The target was a ubiquitin-like protein from Pseudomonas.

Target sequence: MTNINSDSGKINIRVMDQLRSTMQFEIKKTTILKKLMSAYCERSGAAIESLEFRLDGQPINKMDTPELLDMEDGDVIEVYQKNTLYS

Starting nanobody, numbered sequentially along the chain: QVQLQESGGGLVQAGGSLRLSCAASGNPLSNYIVGWYRQAPGKEREFVAGIRGTRTSYADSVKGRFTISRDNAKNTVYLQMNSLKPEDTAVYYCAAYLYGTTTNYWGQGTQVTVSS

Predicted starting complex, target first:
């Protein structure tokens, strides 16, 4: 038996960019997703304000938590470059 | 578009209770994710509790002591805070947003001060 369900309240989430490169994170279901976004940016070298994160095509609010979004272990967050309307 | 007004803060002794209210106007909160956040002086704003439909979520530091609830008829979300501790002292904010959007609507905040 290797099933470790997240009794600790943690889940594994993958963040995938538009080039299909992925990073995996383990976070508590009650963690504000801004923290995951910040961790992604630190490792990728990107500025958090230049990126938009989406779940199932819907923008993620920085104040969201996995629990409030009904996220499950193995869910994928997509990351995109944020458009600037005047550049 | 929704406007939020917090109320119910104040000074309370450690071990005491307070109930915060987040009353909304402009749109019904029923489809919004609503959260309570707090910020103590010199610290970052942190998540306290949130509600989406009937699903609730709590920061570890408040589980078992705080309860979030919603009254759709009054268009109001509550935070019942029991067994208050000095470390709960902060300005408490409610925020509301629709699932799948990045725009947040914030109240002005209400001060909670817990004396030892």
């Amino acid at each position: 038996m290797t099933n470790i369900n997240s009794d600790s309240g943690k889940i594994n989430i993958r963040v995938m960019d538009q080039l299909r490169s992925t990073m995996q994170f383990e976070i508590k279901k009650t963690t504000i997703l801004k923290k995951l976004m910040s961790a992604y940016c630190e490792r990728s070298g990107a500025a958090i304000e230049s990126l938009e994160f989406r779940l199932d095509g819907q923008p993620i609010n920085k104040m969201d938590t996995p629990e409030l979004l009904d996220m499950e272990d193995g869910d994928v967050i997509e990351v995109y470059q944020k458009n600037t309307l005047y550049s | 578009q929704v406007q939020l007004q917090e109320s119910g803060g104040g000074l309370v002794q450690a071990g005491g209770s307070l109930r915060l209210s987040c009353a909304a106007s402009g749109n019904p909160l029923s489809n919004y994710i609503v959260g309570w956040y707090r910020q103590a002086p010199g610290k970052e704003r942190e998540f306290v509790a949130g509600i989406r439909g009937t699903r609730t979520s709590y920061a570890d530091s408040v589980k078992g002591r705080f309860t979030i609830s919603r009254d759709n008829a009054k268009n109001t979300v509550y935070l019942q805070m029991n067994s208050l501790k000095p470390e709960d002292t902060a300005v408490y904010y409610c925020a509301a947003y629709l699932y799948g959007t990045t725009t947040n609507y914030w109240g002005q905040g209400t001060q909670v001060t817990v004396s030892s």

All structures and binding effects described here were computed, and however reasonable they seem, none was measured.

## Candidate 1

The binder received I33K in CDR1 with Y97R and T102N in CDR3. Y97 had rested against the target's N61, M63 and D64, hydrogen-bonding to D64; the other two only grazed the target. Predicted affinity fell, and the starting design remained the reference, the best so far. No reliable pose emerged, and the three mutations could not be judged separately.

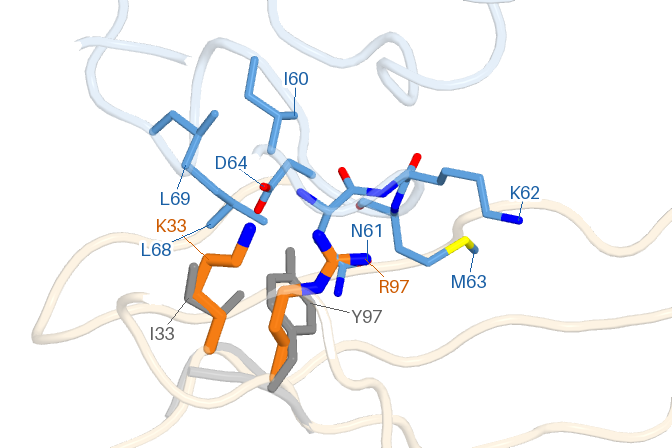
Y97R and I33K overlaid on the reference pose near target N61, M63 and D64, with old side chains gray, new ones orange and target residues blue. Dashes in these pictures mark polar contacts in a single prediction; the text follows the consensus of the predictions, so the two can differ.

## Candidate 2

T56Y and Y58K altered CDR2 residues that had brushed the target's E67 and T30, respectively. The candidate scored far below the reference. Its placement was uncertain, and such faint contacts did not explain the loss.

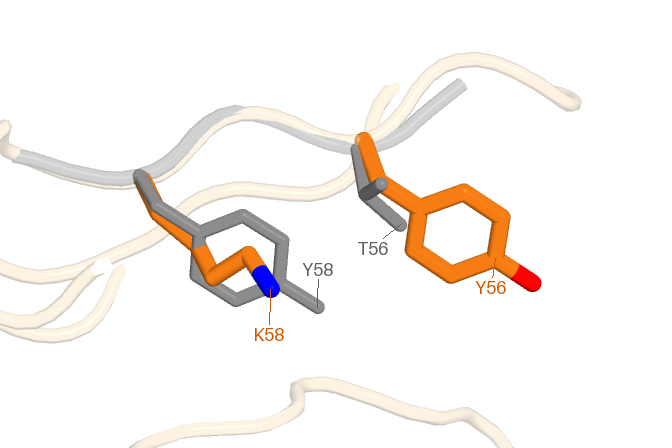
T56Y and Y58K overlaid on the reference pose, with no target residue close enough to draw.

## Candidate 3

G100R and N104E both lay in CDR3. G100 had skimmed the target's Q58 and P59, while N104 hydrogen-bonded to its N61. Predicted affinity rose, making this the reference. R100 lay along the target's L55, Q58 and L69 and hydrogen-bonded to the L55 backbone. E104 kept the N61 bond and reached the target's M63, and binder T101 added a backbone-to-backbone bond with N61. The broader contact probably helped, though neither mutation was isolated.

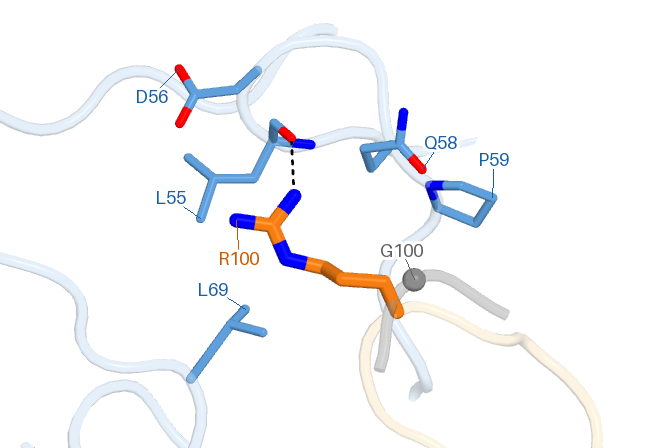
G100R beside target L55, Q58 and L69.

## Candidate 4

T101R replaced a CDR3 threonine whose backbone bonded to the target's N61. It was predicted to be strongly deleterious and was dropped. The model could not settle on a pose. Arginine has the same backbone groups, so its bulk or charge may have disturbed the loop that presented them.

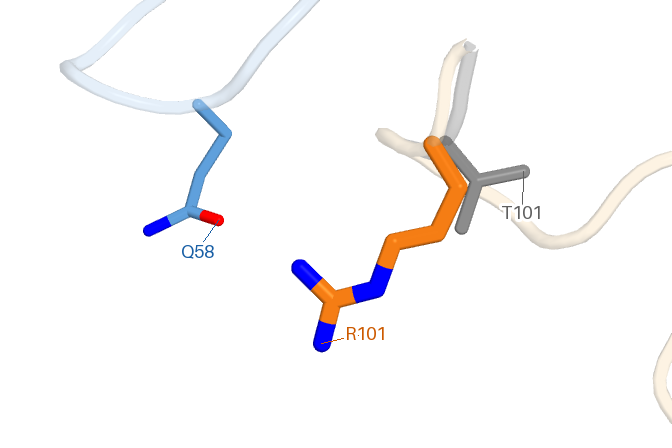
T101R near target Q58.

## Candidate 5

R100F exchanged the CDR3 arginine that touched the target's L55, Q58 and L69. Predicted affinity fell sharply, and arginine stayed. F100 met only Q58, and binder Y99 lost contact with L69. A rigid ring with no hydrogen-bond donor probably could neither replace arginine's bond to the L55 backbone nor fit the loop comfortably.

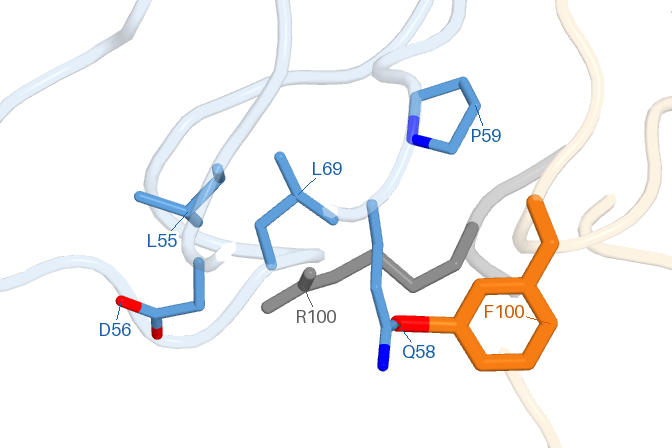
R100F beside target L55, Q58 and L69.

## Candidate 6

In CDR3, R100N shortened the same arginine, and T102Y enlarged a residue at the fringe of the target's P59, I60 and N61. The pair scored far below the reference. With no dependable pose, lost reach at 100 and crowding at 102 were both possible causes.

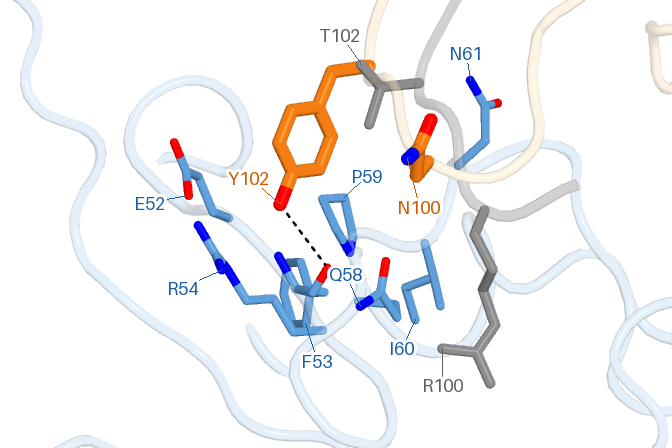
T102Y and R100N near target Q58, P59, I60 and N61.

## Candidate 7

S57R changed a CDR2 serine that nestled against the target's E67 and L68 and hydrogen-bonded to E67. It was expected to reduce affinity greatly, so serine stayed. The complex was poorly defined. Although arginine complements glutamate in charge, this site probably had room only for a small side chain.

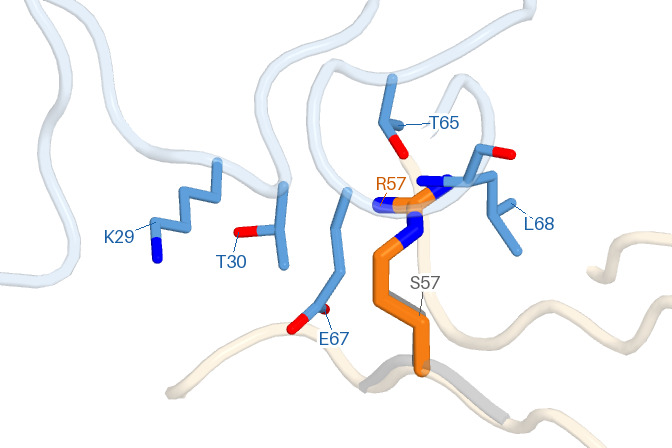
S57R overlaid on the reference pose near target T65, E67 and L68.

## Candidate 8

R52M and S57K in CDR2 accompanied Y97S in CDR3. R52 had touched the target's L68 and bonded to its backbone, while S57 and Y97 bonded to its E67 and D64. The combination was predicted to be very harmful and was discarded. No clear pose resulted, perhaps because three hydrogen-bonding side chains changed at once.

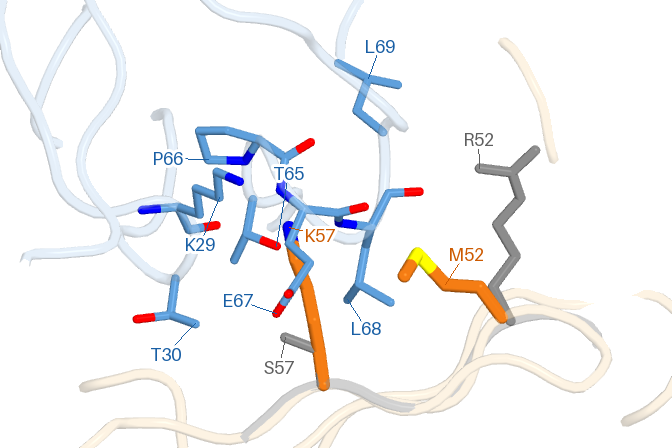
S57K and R52M overlaid on the reference pose near target E67, L68 and L69.

## Candidate 9

G50F enlarged a CDR2 residue grazing the target's L68. In CDR3, R100A trimmed the side chain reaching its L55, and E104D shortened the one contacting its N61 and M63. This candidate scored well below the reference and had no trustworthy pose. Added bulk or lost reach could have been responsible.

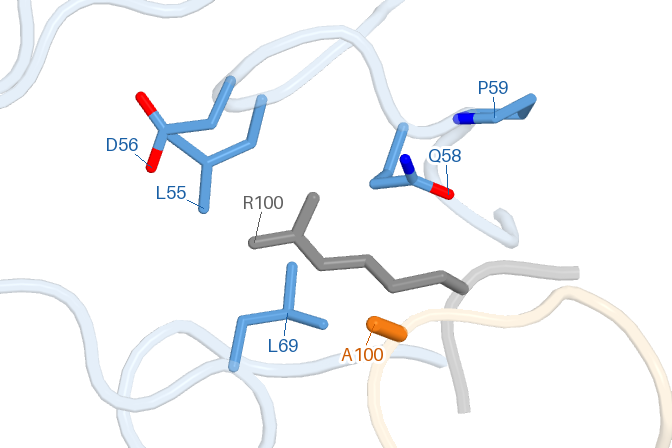
R100A near target L55, Q58 and L69.

## Candidate 10

I51L and S57F in CDR2 joined Y99K in CDR3. I51 had skirted the target's L68, S57 bonded to its E67, and Y99 leaned on its L69. Predicted affinity fell steeply, leaving the reference unchanged. The binder's position was unresolved; bulk at 57 was again a suspect, though not isolated.

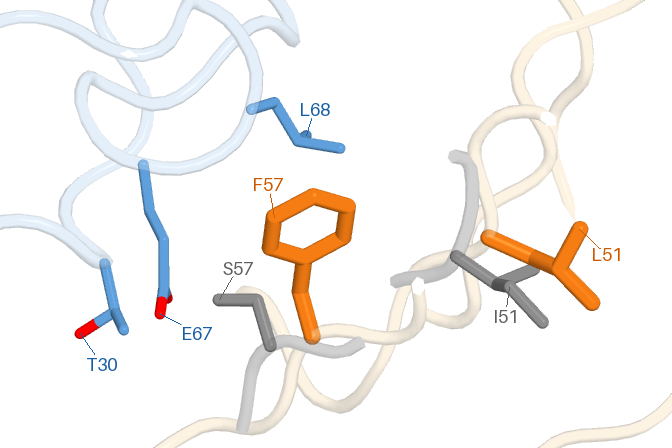
S57F and I51L near target T30, E67 and L68.

## Candidate 11

P28T replaced a CDR1 proline with no lasting target contact. It was predicted to be beneficial and was carried forward. T28 made no lasting contact either, and the salt bridge from binder D60 to target K28 disappeared. The contacts did not explain the gain; releasing proline's backbone constraint may have acted indirectly.

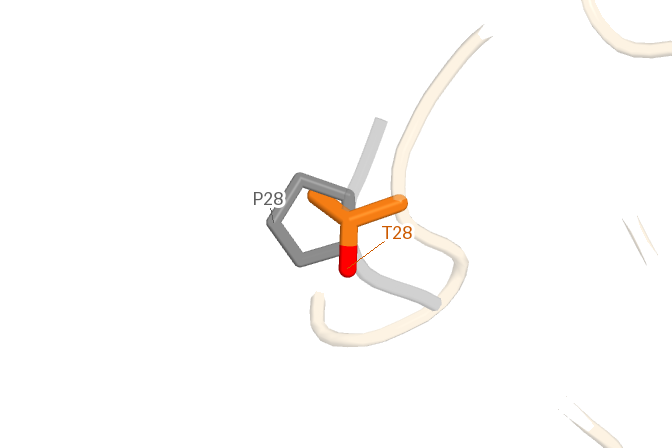
P28T, with no target residue close enough to draw.

## Candidate 12

Y58W in CDR2 came with Y97H and Y99A in CDR3. Y58 had brushed the target's T30 and E67, Y97 covered its N61, M63 and D64, and Y99 met its L69. The candidate scored far below the reference. W58 remained peripheral, H97 kept the D64 bond but lost M63, and A99 made no steady contact. Binder R100 also lost its bond to the target's L55. Thinner CDR3 contact probably outweighed gains elsewhere, including the restored salt bridge to target K28.

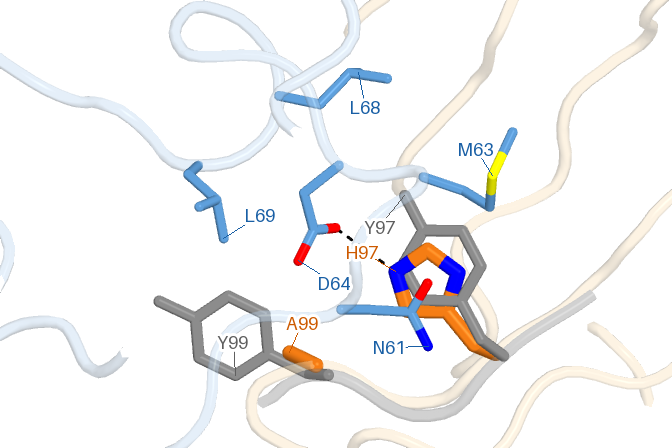
Y97H and Y99A near target N61, M63, D64 and L69.

## Candidate 13

R52Q in CDR2 was combined with Y99F and T102N in CDR3. R52 had bonded to the target's L68 backbone and now paired with its D70; Y99 touched its L69, and T102 was marginal. These mutations were expected to reduce affinity severely and were not kept. The pose was indeterminate, but neutral glutamine cannot form a salt bridge, which may have contributed.

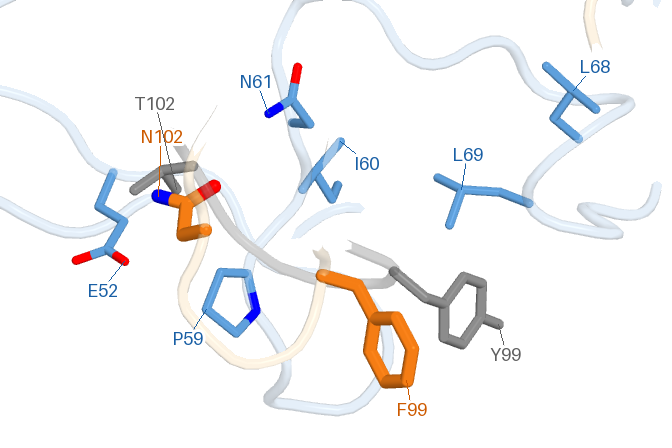
Y99F and T102N overlaid on the reference pose near target P59, N61 and L69.

## Candidate 14

G50N and R55E changed CDR2, where G50 had grazed the target's L68 and R55 formed a salt bridge with its D70. Predicted affinity fell far below that of the reference. N50 stayed marginal, E55 made no steady contact, and binder Y37 and R52 lost their bonds to the target backbone. Repulsion between E55 and D70 was a likely cause, although untested alone.

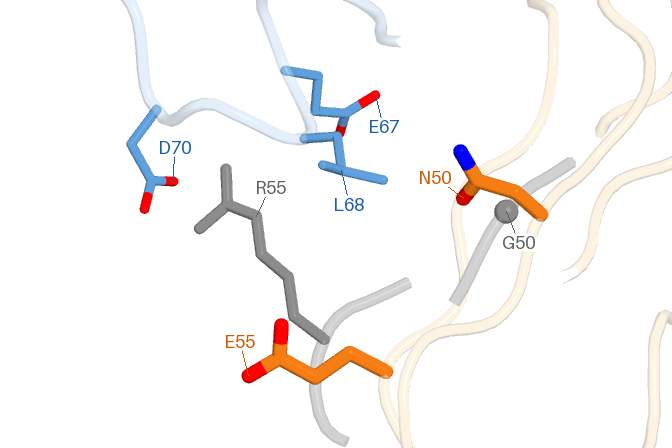
R55E and G50N near target E67, L68 and D70.

## Candidate 15

R55K in CDR2 accompanied Y97E and R100G in CDR3. R55 had paired with the target's D70, Y97 covered its N61, M63 and D64, and R100 reached its L55, Q58 and L69. The set was predicted to be helpful and became the reference.

The pose shifted. K55 kept the D70 salt bridge and touched the target's L68. E97 formed a salt bridge with the target's K62 and hydrogen-bonded to N61 and the backbone of K62 and M63. The G100 backbone also bonded to N61, and binder I33 settled against N61 and M63. This polar network, perhaps eased by glycine's flexibility, seemed to outweigh contacts lost by framework Y37 and F47, though no single mutation could be credited.

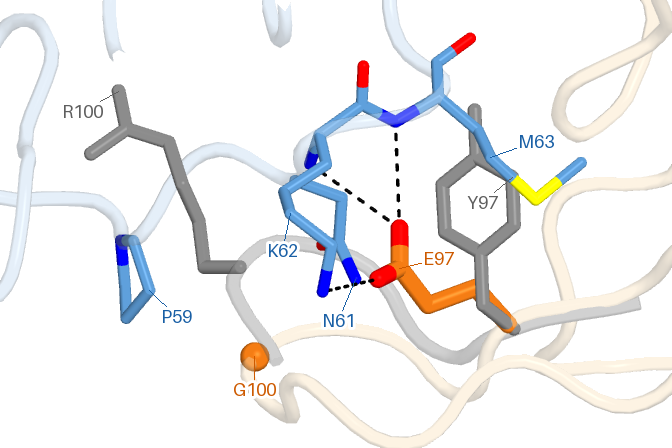
Y97E and R100G near target N61, K62 and M63, with the old binder overlaid on the new pose.

## Candidate 16

I33V in CDR1 joined E97Y and Y99R in CDR3. I33 had contacted the target's N61 and M63, E97 engaged N61 through M63, and Y99 only brushed N61. The candidate scored below the reference. The pose moved again: Y97 regained its bond to the target's D64, R99 met its L69, and V33 merely grazed its L68. Losing the glutamate's network, and binder R52's salt bridge with D64, probably cost more than was recovered.

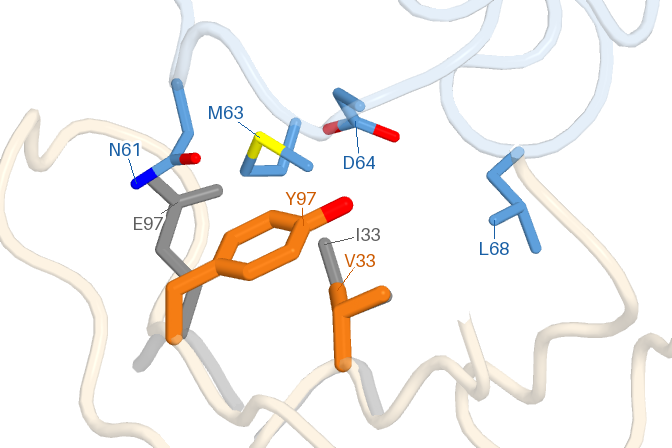
E97Y and I33V near target N61, M63, D64 and L68, with the old binder overlaid on the new pose.

## Candidate 17

S57D changed the CDR2 serine now bonded to the target's T65 and E67, while Y99F altered a CDR3 residue grazing its N61. The pair was predicted to be highly deleterious and was rejected. D57 kept the T65 bond but not the E67 bond, F99 remained marginal, and binder R52 lost the target's L68. A carboxylate beside E67 was probably unfavorable, though the two mutations were not separated.

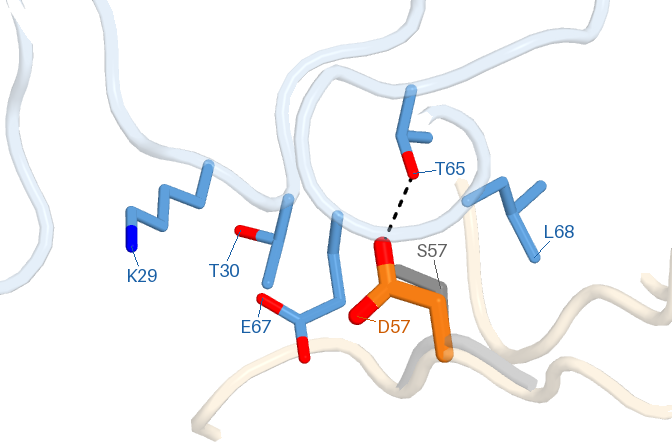
S57D near target T65, E67 and L68.

## What the predictions favored

Candidate 15 was best overall, scoring far above the start with a confidently modelled interface. It carried P28T, R55K, Y97E and N104E, with position 100 back at glycine.

Final sequence: QVQLQESGGGLVQAGGSLRLSCAASGNTLSNYIVGWYRQAPGKEREFVAGIRGTKTSYADSVKGRFTISRDNAKNTVYLQMNSLKPEDTAVYYCAAELYGTTTEYWGQGTQVTVSS

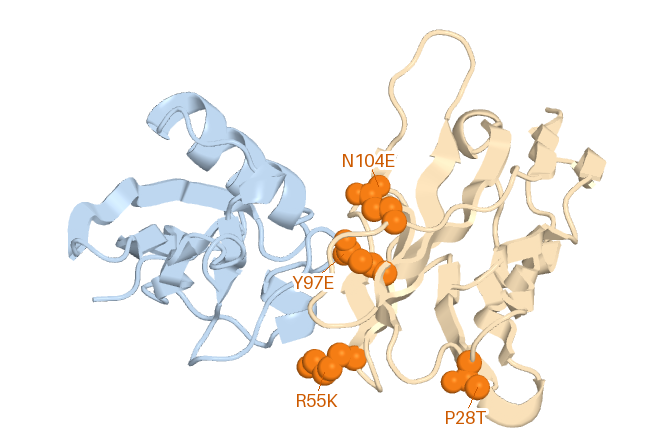
The final complex, with the target pale blue, the binder pale orange and side chains differing from the start as orange spheres.

The predictions favored complementary charges: binder glutamates at 97 and 104 facing target K62, with E104 also reaching K34, and basic residues at 52 and 55 facing target D64 and D70. Framework D60 paired with target K28, though that bridge appeared dispensable. The CDR3 backbone at 98 and 100 to 102 bonded to target N61 and K62, with glycine at 100 and threonine at 101. Binder I33 and A95 offered nonpolar contact to target M63, and framework Y37 and F47 covered target I32. Position 57 favored serine, small and able to bond to both T65 and E67 on the target.

The changes to avoid were arginine at 57 or 101 and phenylalanine at 100, each predicted to be very harmful alone. Other bulky residues at 57, acids at 55 or 57, and loss of the charge at 52 also looked unfavorable, but were tested only in combinations.